# Antibody Fv variants against a ParE-like toxin domain-containing protein

The target is a ParE-like toxin domain-containing protein, with the sequence: MIPAKVQRKAKAILHLYAQKEVQPRKLAGGLGLALEVGYRWRLLSRDKGATWDLVSHERYNKLTRGKKPRTMR

The starting Fv, numbered sequentially along each chain, is: VH: QVQLVQSGAEVKKPGASVKVSCKASGYTFTTYFINWVRQAPGQGLEWMGWILPNDGITDYAQKVQGRVTMTADTSTSTAYMDLRSLRSDDTAVYYCARARYSRGSYRMDVWGQGTTVTVSS VL: DIVMTQTPLSLSVTPGQPASISCKSSQSLQFDDTNHLLYWYLQKPGQPPQLLIYEASNRFSGVPDRFSGSGSGTDFTLKISRVEAEDVGIYYCMQQRQEPRTFGQGTKVEIK

Predicted structure:
């Protein structure tokens, strides 16, 4: 069950993405795009930003096999 | 020059409401979160919540949930914080602060000058 | 809530001498392998807070390089290599790893 406040924050971040105000991280190995929604939650797109899944940090790690986003420091 | 200018000081009685304004200039108002932070006399800082002005999405600290409403008027680049059912322990300086989201971080980099709200019988 | 504990609460420094402020959190502030969501603010007398350091160690634009932040996990430090008169005020650490965002109690820095 995803907390309502996390869903609101994710929606705000996706709004900024849609307006090109933030850029997602590109995942290694072509696994997709990610946006951070605090420590425990991630937004993941596997279709170049067309759709986004809000997933727990644990599920995100499993779906990416522990691979880190490309470093864009 | 980026600036947040807040409304003037307020004196209120317990049970009343207060609405503090925060007018932004010098940047794109709709793309920065506006946070509200308060500071009781002689005390530290307490975060109250945020609004994204573009779409009006908000989230409030649990301590003030149910008594606070944060809004934004994009035509005047002004954010508002309305605090209802005031109590004496709501006496504080209220600050607005803009924050840009980047990589899971929300840097509150520009703050308003503060609005003193005094709640007394 | 994550509790932020600062030490010392007050610091009196001779001009030109270094100062160091500790901030400890009740839970790790680690966000990913490299970043900690820990921030330092200065509130000068009669002014709103101003951002000094973001994400534990990054100086905000316009902040003099005599200010530096370090630390990881639950232990963080702000250092001022040579305190100047304009550095007087109350220093706060703040975390954004978990809502509600919480601040330390503050460290008052004075010139003696």
């Amino acid at each position: 069950m995803i907390p309502a406040k996390v869903q609101r924050k994710a929606k705000a971040i996706l709004h900024l993405y849609a307006q090109k105000e933030v850029q997602p991280r590109k995942l290694a190995g072509g696994l997709g795009l990610a946006l951070e929604v605090g420590y425990r939650w991630r937004l993941l797109s596997r279709d170049k930003g067309a759709t986004w899944d809000l997933v727990s940090h644990e599920r995100y790690n499993k779906l990416t096999r522990g691979k880190k986003p490309r470093t864009m420091r | 020059q980026v600036q947040l200018v807040q409304s003037g000081a307020e004196v209120k009685k317990p049970g009343a409401s207060v609405k503090v304004s925060c007018k932004a200039s010098g940047y794109t108002f709709t793309t920065y979160f506006i946070n509200w932070v308060r500071q009781a006399p002689g005390q530290g800082l307490e975060w109250m919540g945020w609004i994204l002005p573009n779409d009006g999405i908000t989230d409030y600290a649990q301590k003030v949930q149910g008594r606070v409403t944060m809004t934004a008027d994009t035509s005047t680049s002004t954010a508002y914080m309305d605090l209802r059912s005031l109590r004496s322990d709501d006496t504080a300086v209220y600050y607005c602060a803009r924050a840009r989201y980047s990589r899971g971080s929300y840097r509150m980099d520009v703050w308003g000058q503060g609005t003193t709200v005094t709640v007394s019988s | 809530d994550i509790v932020m504990t600062q030490t010392p609460l007050s610091l009196s420094v001779t001009p030109g001498q270094p100062a160091s402020i500790s901030c400890k959190s009740s839970q790790s502030l680690q966000f990913d392998d490299t970043n900690h969501l820990l921030y330092w603010y200065l509130q000068k007398p009669g002014q709103p807070p101003q951002l000094l350091i973001y994400e534990a160690s990054n100086r905000f634009s316009g902040v003099p390089d005599r200010f530096s932040g370090s630390g990881s996990g639950t232990d963080f430090t702000l250092k001022i290599s040579r305190v100047e008169a304009e550095d007087v005020g109350i220093y706060y650490c703040m975390q954004q790893r978990q809502e509600p965002r919480t601040f330390g109690q503050g460290t008052k820095v004075e010139i003696k």

All structures, and all judgments of whether a change strengthens, weakens or preserves binding, are computed rather than measured.

## Heavy-chain CDR-H2 and CDR-H3, with light-chain CDR-L3

Mutant 1 makes the change heavy-chain I57W in the starting design, the initial parent. The isoleucine lies against target R8, K11 and A12. With I57W in place, predicted binding is far weaker than for the parent. The complex cannot be modelled reliably, but tryptophan is probably too bulky to sit so close to the target helix.

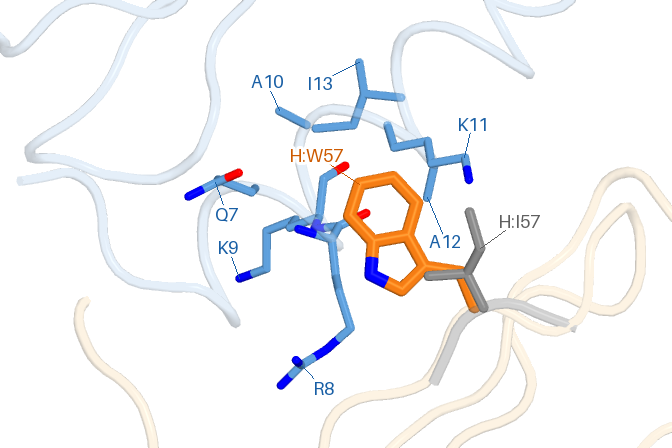
Heavy-chain I57W laid onto the parent's pose near target R8, K11 and A12, with the old side chain gray, the new one orange and target residues blue. These views use one predicted model apiece and draw its polar contacts as dashes; the text follows the consensus of the predictions, so the two can differ.

Mutant 2 combines heavy-chain W50Q and L52I. The tryptophan touches target K9 and A12, and the leucine touches target A12 and L16. Assuming the binder acquires both, the complex is expected to be far less stable. No dependable binding mode emerges. Loss of the broad indole surface is a plausible cause, although the branched isoleucine may also fit poorly.

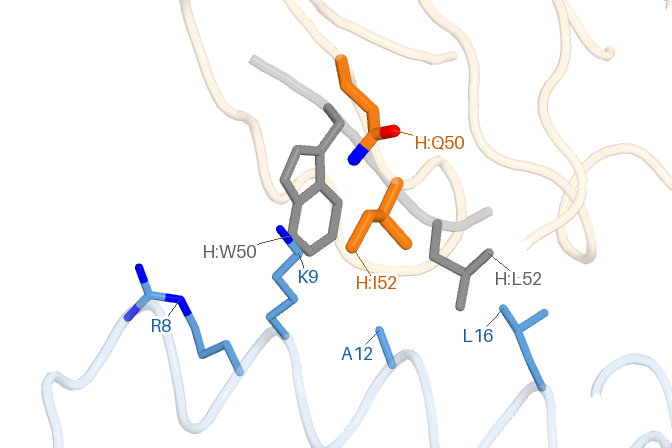
Heavy-chain W50Q and L52I beside target R8, K9, A12 and L16.

Mutant 3 pairs heavy-chain I57L, at the contact with target R8, K11 and A12, with heavy-chain R100F. The arginine forms a salt bridge with target E21 and a hydrogen bond to its backbone. Relative to the parent, the pair is predicted to disfavor complex formation strongly. The binder's placement is uncertain. Phenylalanine can make neither polar interaction, but leucine's different shape could also be responsible.

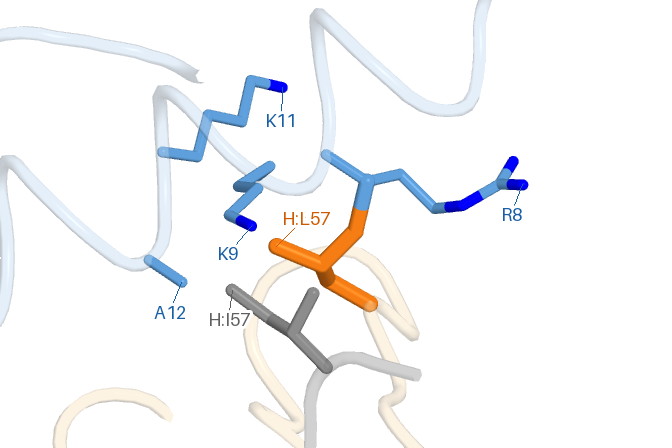
Heavy-chain I57L beside target R8, K9, K11 and A12.

Mutant 4 carries heavy-chain Y101D and light-chain R97K. The tyrosine rests on target I13 and V22 and hydrogen-bonds to the backbone of target E36, while the arginine leans on target Y39. This binder is predicted to underperform the parent by a wide margin, and it has no well-defined pose. Putting a carboxylate against nonpolar side chains is likely costly, though the lysine's share is unknown.

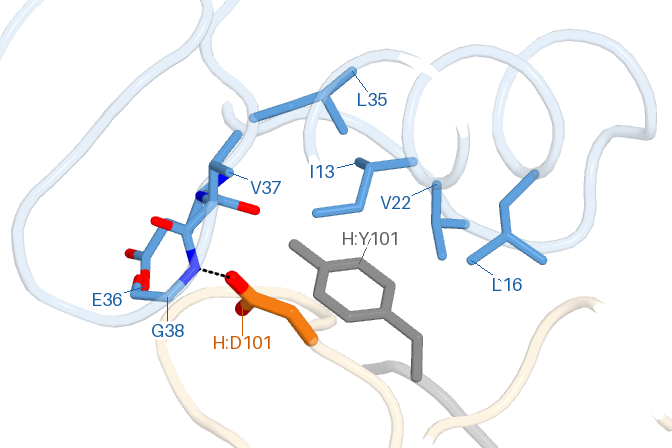
Heavy-chain Y101D among target I13, L16, V22 and E36.

Mutant 5 has only heavy-chain G104A, at a CDR-H3 glycine that grazes target E36. With alanine in place, computed binding is weaker than for the parent. The new contacts cannot be assigned with confidence. The loop may need glycine's backbone freedom, or lack room for a methyl group.

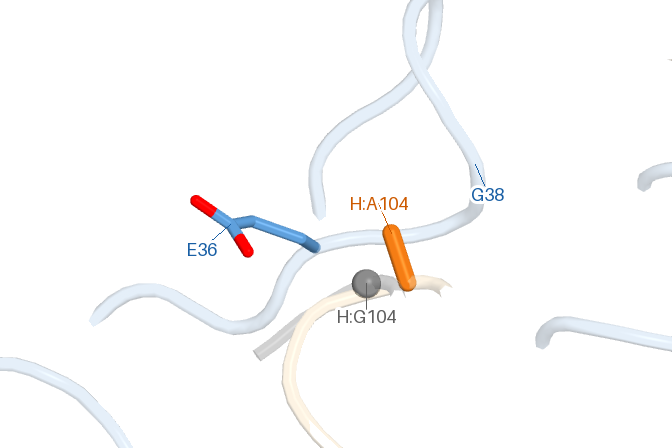
Heavy-chain G104A near target E36 and G38.

Mutant 6 joins heavy-chain W50E and R103L. The tryptophan covers target K9 and A12, and the arginine lies against the similarly charged target R25. With both changes, the complex is expected to be much less stable, and its geometry is unresolved. Any relief of charge repulsion seems to be outweighed, perhaps by loss of the aromatic ring, as in mutant 2.

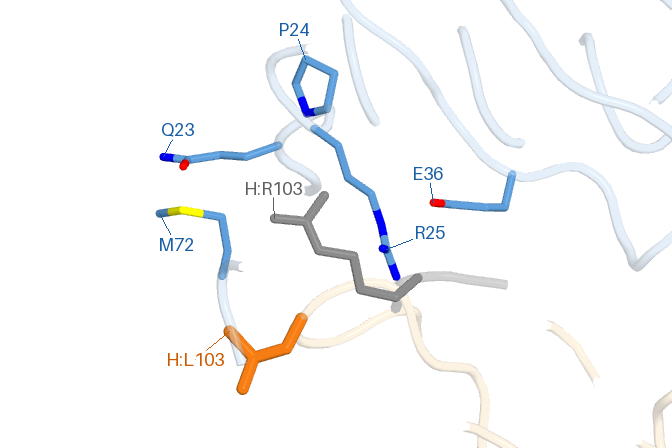
Heavy-chain R103L laid onto the parent's pose near target P24, R25 and E36.

## The CDR1 loops and their neighbors

Mutant 7 introduces heavy-chain T31S and L52F. The threonine touches target E21, and the leucine touches target A12 and L16. Relative to the parent, the pair is predicted to favor complex formation, and this mutant becomes the parent.

The serine adds a hydrogen bond to target E21, and the phenylalanine spans target A12, H15 and L16. Nearby, heavy-chain Y101 takes over contact with target L16 from heavy-chain F33, and heavy-chain W50 loses target A12. The gain may come from wider coverage of the helix, the hydrogen bond, or both.

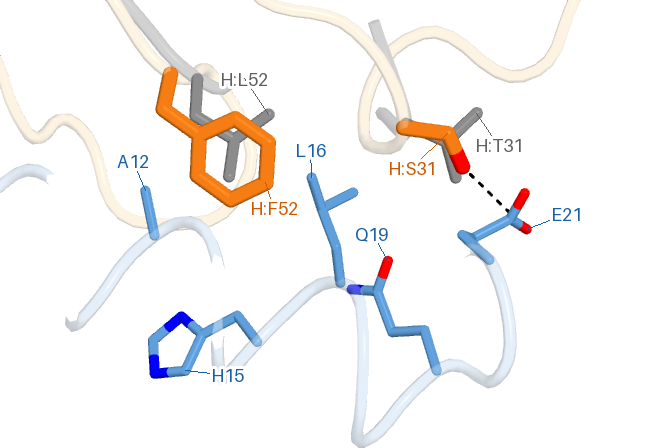
Heavy-chain T31S and L52F with target A12, H15, L16 and E21.

Mutant 8 carries light-chain N35R in CDR-L1 and Q98T in CDR-L3. Neither original residue has a persistent target contact. The binder with both is predicted to outbind the parent, and replaces it. The new residues make no lasting contact either, so the contacts do not explain the gain.

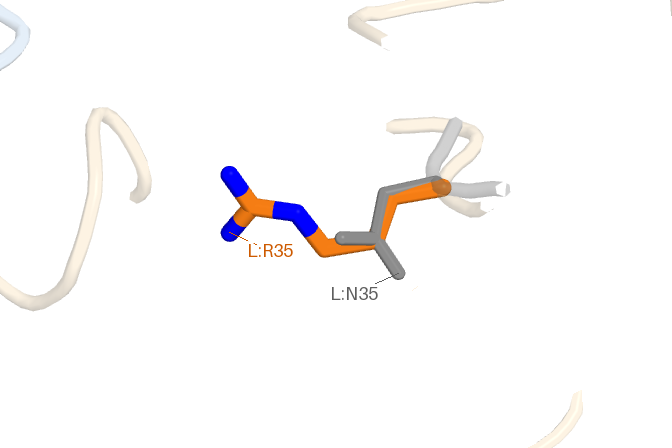
Light-chain N35R, with no target residue close enough to be drawn.

Mutant 9 combines heavy-chain D59Y with light-chain F31Q. The aspartate touches target K5 and forms a salt bridge with target R8, while the phenylalanine lies over target E36, G38 and Y39. With these changes in place, modelled binding is weaker than for the parent.

The tyrosine retains only target K5. The glutamine touches target Y39 and hydrogen-bonds to target E36 and the G38 backbone, and light-chain R35 gains a salt bridge to target E36. However, heavy-chain I57 and Y101 lose their packing against target A12 and E36, respectively, and heavy-chain Y106 loses its hydrogen bond to the target V37 backbone. The new polar contacts apparently fail to repay these losses.

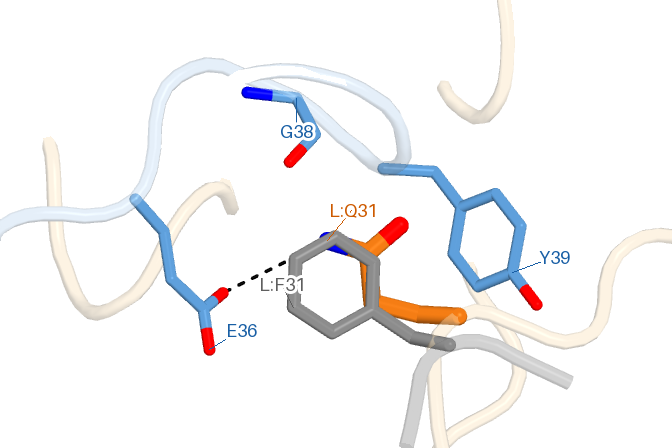
Light-chain F31Q beside target E36, G38 and Y39.

## Polar and charged positions across both chains

Mutant 10 makes heavy-chain D59I and R103K, replacing the salt-bridge partner of target R8 and the arginine near target R25. Assuming the binder acquires both, the predicted complex is far less stable. The pose shifts, with the isoleucine against target K5 and K9 and the lysine just brushing target E36. Heavy-chain Y101 loses its packing with target E36, and heavy-chain Y106 loses target K9 and V37. Both replacements of heavy-chain D59 accompany a decline, suggesting that its salt bridge matters, though neither is tested alone.

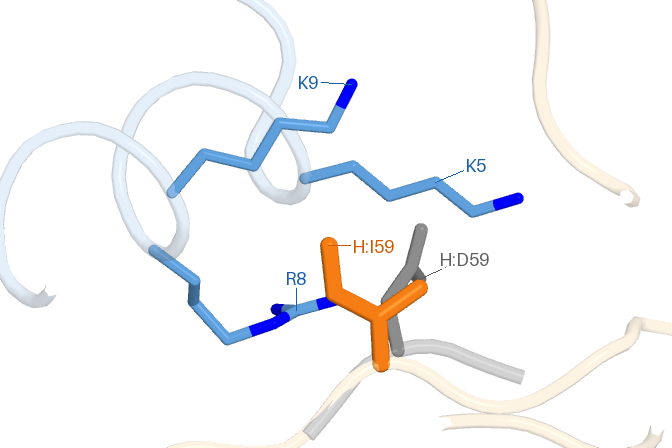
Heavy-chain D59I beside target K5, R8 and K9.

Mutant 11 pairs heavy-chain N54D and G104P. The asparagine has marginal contact with target H15 and Q19, as does the glycine with target E36. Relative to the parent, the pair seems in the calculations to disfavor complex formation heavily, and no reliable pose is found. Proline may distort a loop that already tolerates alanine poorly, but the added negative charge could contribute.

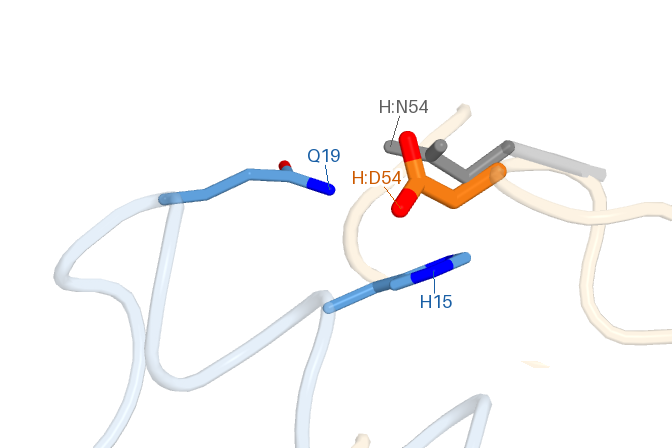
Heavy-chain N54D laid onto the parent's pose near target H15 and Q19.

Mutant 12 carries heavy-chain Y101K alone. The tyrosine now contacts target I13, L16, V22 and E36, and hydrogen-bonds to the E36 backbone. The binder with lysine is predicted to fall far short of the parent and cannot be placed with confidence. This isolates the importance of the tyrosine: a flexible, charged chain is presumably a poor substitute for a ring that covers a nonpolar patch.

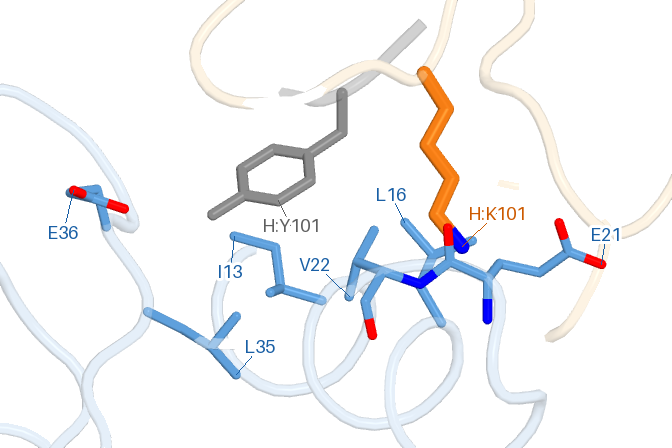
Heavy-chain Y101K laid onto the parent's pose among target I13, L16, V22 and E36.

Mutant 13 has light-chain H36S, at a CDR-L1 residue with no sustained target contact. With serine in place, predicted binding is about the same as for the parent, which is retained. The serine is likewise unengaged, consistent with a position that contributes little.

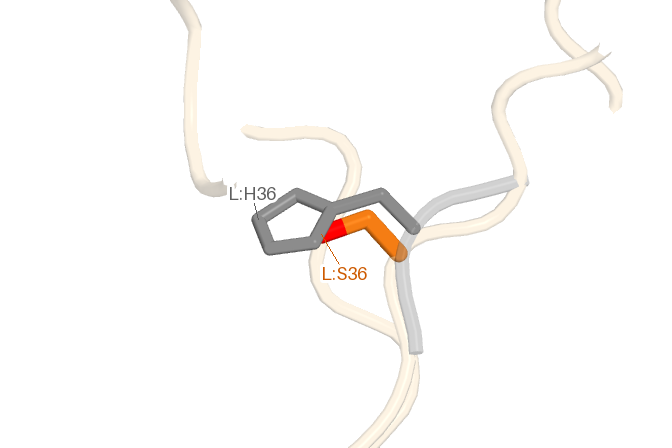
Light-chain H36S, with no target residue within drawing range.

## Heavy-chain CDR-H2 beside target H15

Mutant 14 reverses a charge with heavy-chain D55R, where the aspartate now only skims target H15. With this change, the complex is expected to be more stable, and the mutant becomes the parent. The arginine lies against target H15, while heavy-chain N54 and the backbone of heavy-chain T30 gain hydrogen bonds to target Q19. The longer side chain and its flat guanidinium group probably offer the histidine more surface.

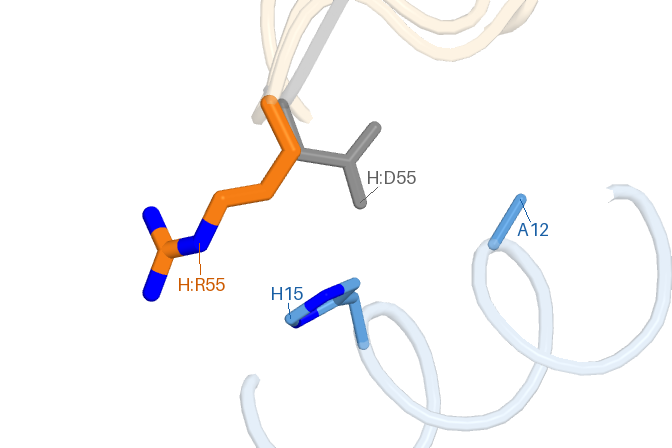
Heavy-chain D55R beside target A12 and H15.

Mutant 15 combines heavy-chain N54A and T58A. The asparagine hydrogen-bonds to target Q19, and the threonine backbone to target R8. Relative to the parent, the pair is computed to favor complex formation, and both changes are carried forward.

Heavy-chain A54 settles against target H15, whereas heavy-chain A58 scarcely reaches target R8. Both hydrogen bonds to target Q19 disappear, as does the contact of heavy-chain I57 with target A12. Packing around the histidine may be worth more than those bonds, although the effects of the two alanines cannot be separated.

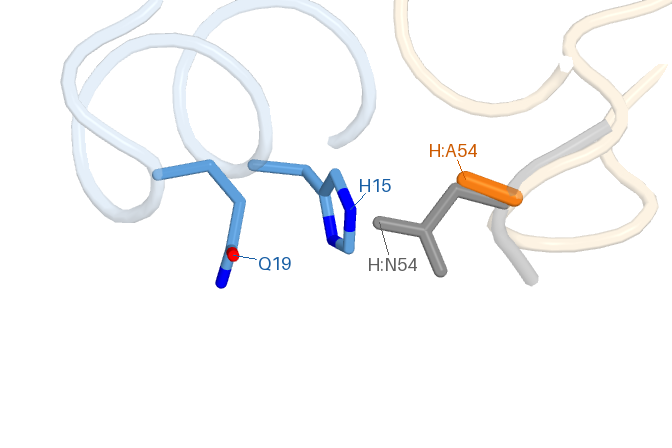
Heavy-chain N54A beside target H15 and Q19.

## Heavy-chain CDR-H3 and the interface rim

Mutant 16 brings heavy-chain G104A into the current parent, where the glycine still grazes target E36. The binder with alanine is predicted to underperform the parent. The alanine lightly touches target E36 and G38, heavy-chain R100 forms a salt bridge with target E21, and heavy-chain R55 meets the like-charged target K11. Meanwhile, heavy-chain Y101 loses its packing with target E36, and heavy-chain Y106 loses target K9 and V37. The methyl group thus seems to unsettle the flanking tyrosines, which could also explain mutant 5.

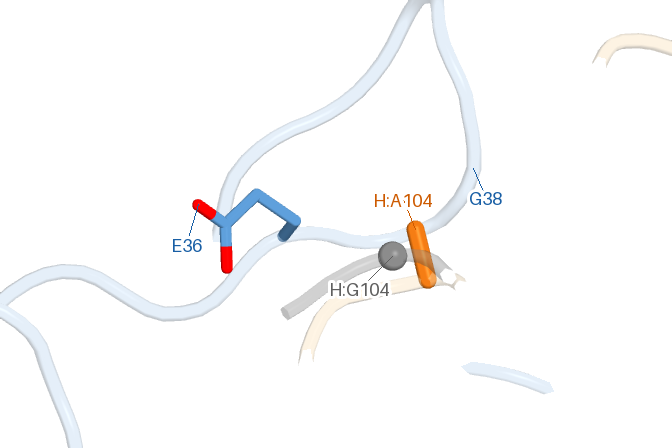
Heavy-chain G104A beside target E36 and G38.

Mutant 17 joins heavy-chain A58Q and Y101N. The alanine is at the fringe of target R8, and the tyrosine covers target I13, L16, V22 and E36. With both changes in place, computed binding is weaker than for the parent. The binder adopts a different pose, in which the glutamine backbone hydrogen-bonds to target K48 and the asparagine bonds to target T51 and D53. Losing the aromatic anchor is the likelier cause, given mutant 12.

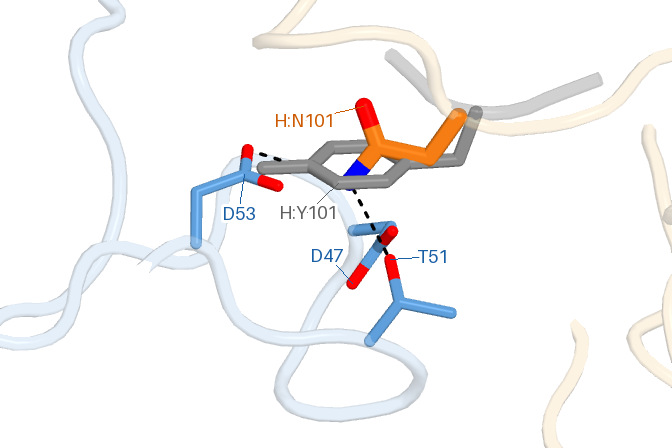
Heavy-chain Y101N near target D47, T51 and D53, with the parent laid onto the new pose.

Mutant 18 carries heavy-chain S31A and light-chain H36N. The serine touches and hydrogen-bonds to target E21, and the histidine has no regular partner on the target. Assuming the binder acquires both, the complex is expected to be about as stable as before, and the parent is kept. The alanine still touches target E21, suggesting that the hydrogen bond adds little.

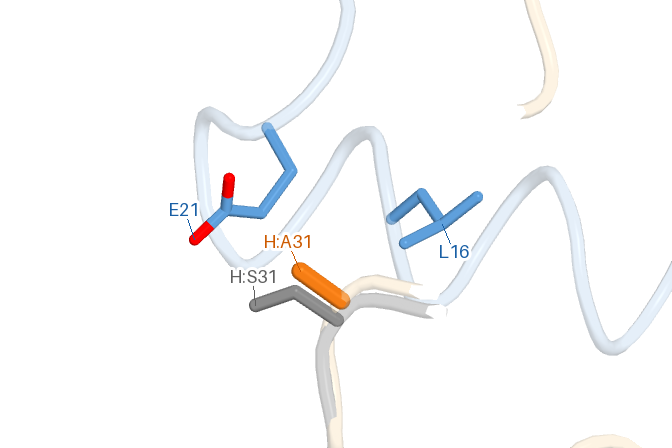
Heavy-chain S31A near target L16 and E21.

## The whole interface

The best design overall is mutant 15, with heavy-chain T31S, L52F, N54A, D55R and T58A and light-chain N35R and Q98T. Its predicted binding is far better than that of the starting design, and its interface is modelled with confidence.

Its sequence is: VH: QVQLVQSGAEVKKPGASVKVSCKASGYTFTSYFINWVRQAPGQGLEWMGWIFPARGIADYAQKVQGRVTMTADTSTSTAYMDLRSLRSDDTAVYYCARARYSRGSYRMDVWGQGTTVTVSS VL: DIVMTQTPLSLSVTPGQPASISCKSSQSLQFDDTRHLLYWYLQKPGQPPQLLIYEASNRFSGVPDRFSGSGSGTDFTLKISRVEAEDVGIYYCMQQRTEPRTFGQGTKVEIK

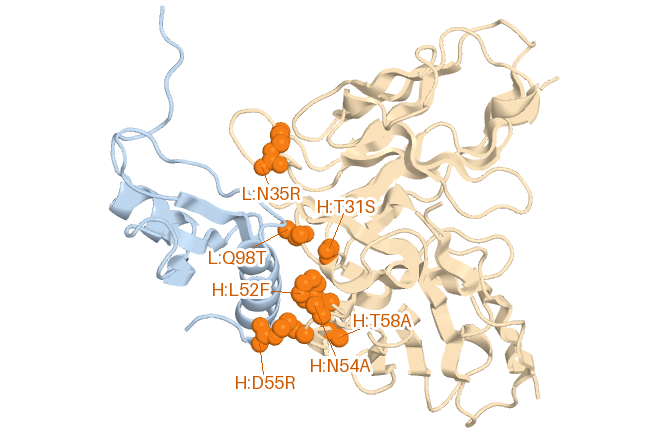
The final complex, with the target pale blue, the binder pale orange and the side chains that differ from the start as orange spheres.

The predictions favor aromatic side chains over the target helix and the adjoining strand. The clearest case is heavy-chain Y101, which covers target I13, L16 and V22 and bonds to the target E36 backbone. Glycine at heavy-chain 104 appears to keep it and heavy-chain Y106 seated. Heavy-chain W50 on target K9, heavy-chain F52 on target A12, H15 and L16, and light-chain F31 on target E36, G38 and Y39 also seem preferred, on evidence from paired changes.

Along the helix, the models favor arginine at heavy-chain 55, and possibly alanine at heavy-chain 54, against target H15, with a medium-sized isoleucine at heavy-chain 57. Acidic heavy-chain D59 and light-chain E99 complement target R8 and K9, although the glutamate is never varied. Heavy-chain 31 and light-chain 36 tolerate the small residues tried.

The predictions argue against charged or small polar residues in place of the aromatic anchors, great bulk at heavy-chain 57, replacing glycine at heavy-chain 104 and, more tentatively, giving up the salt bridge to target R8.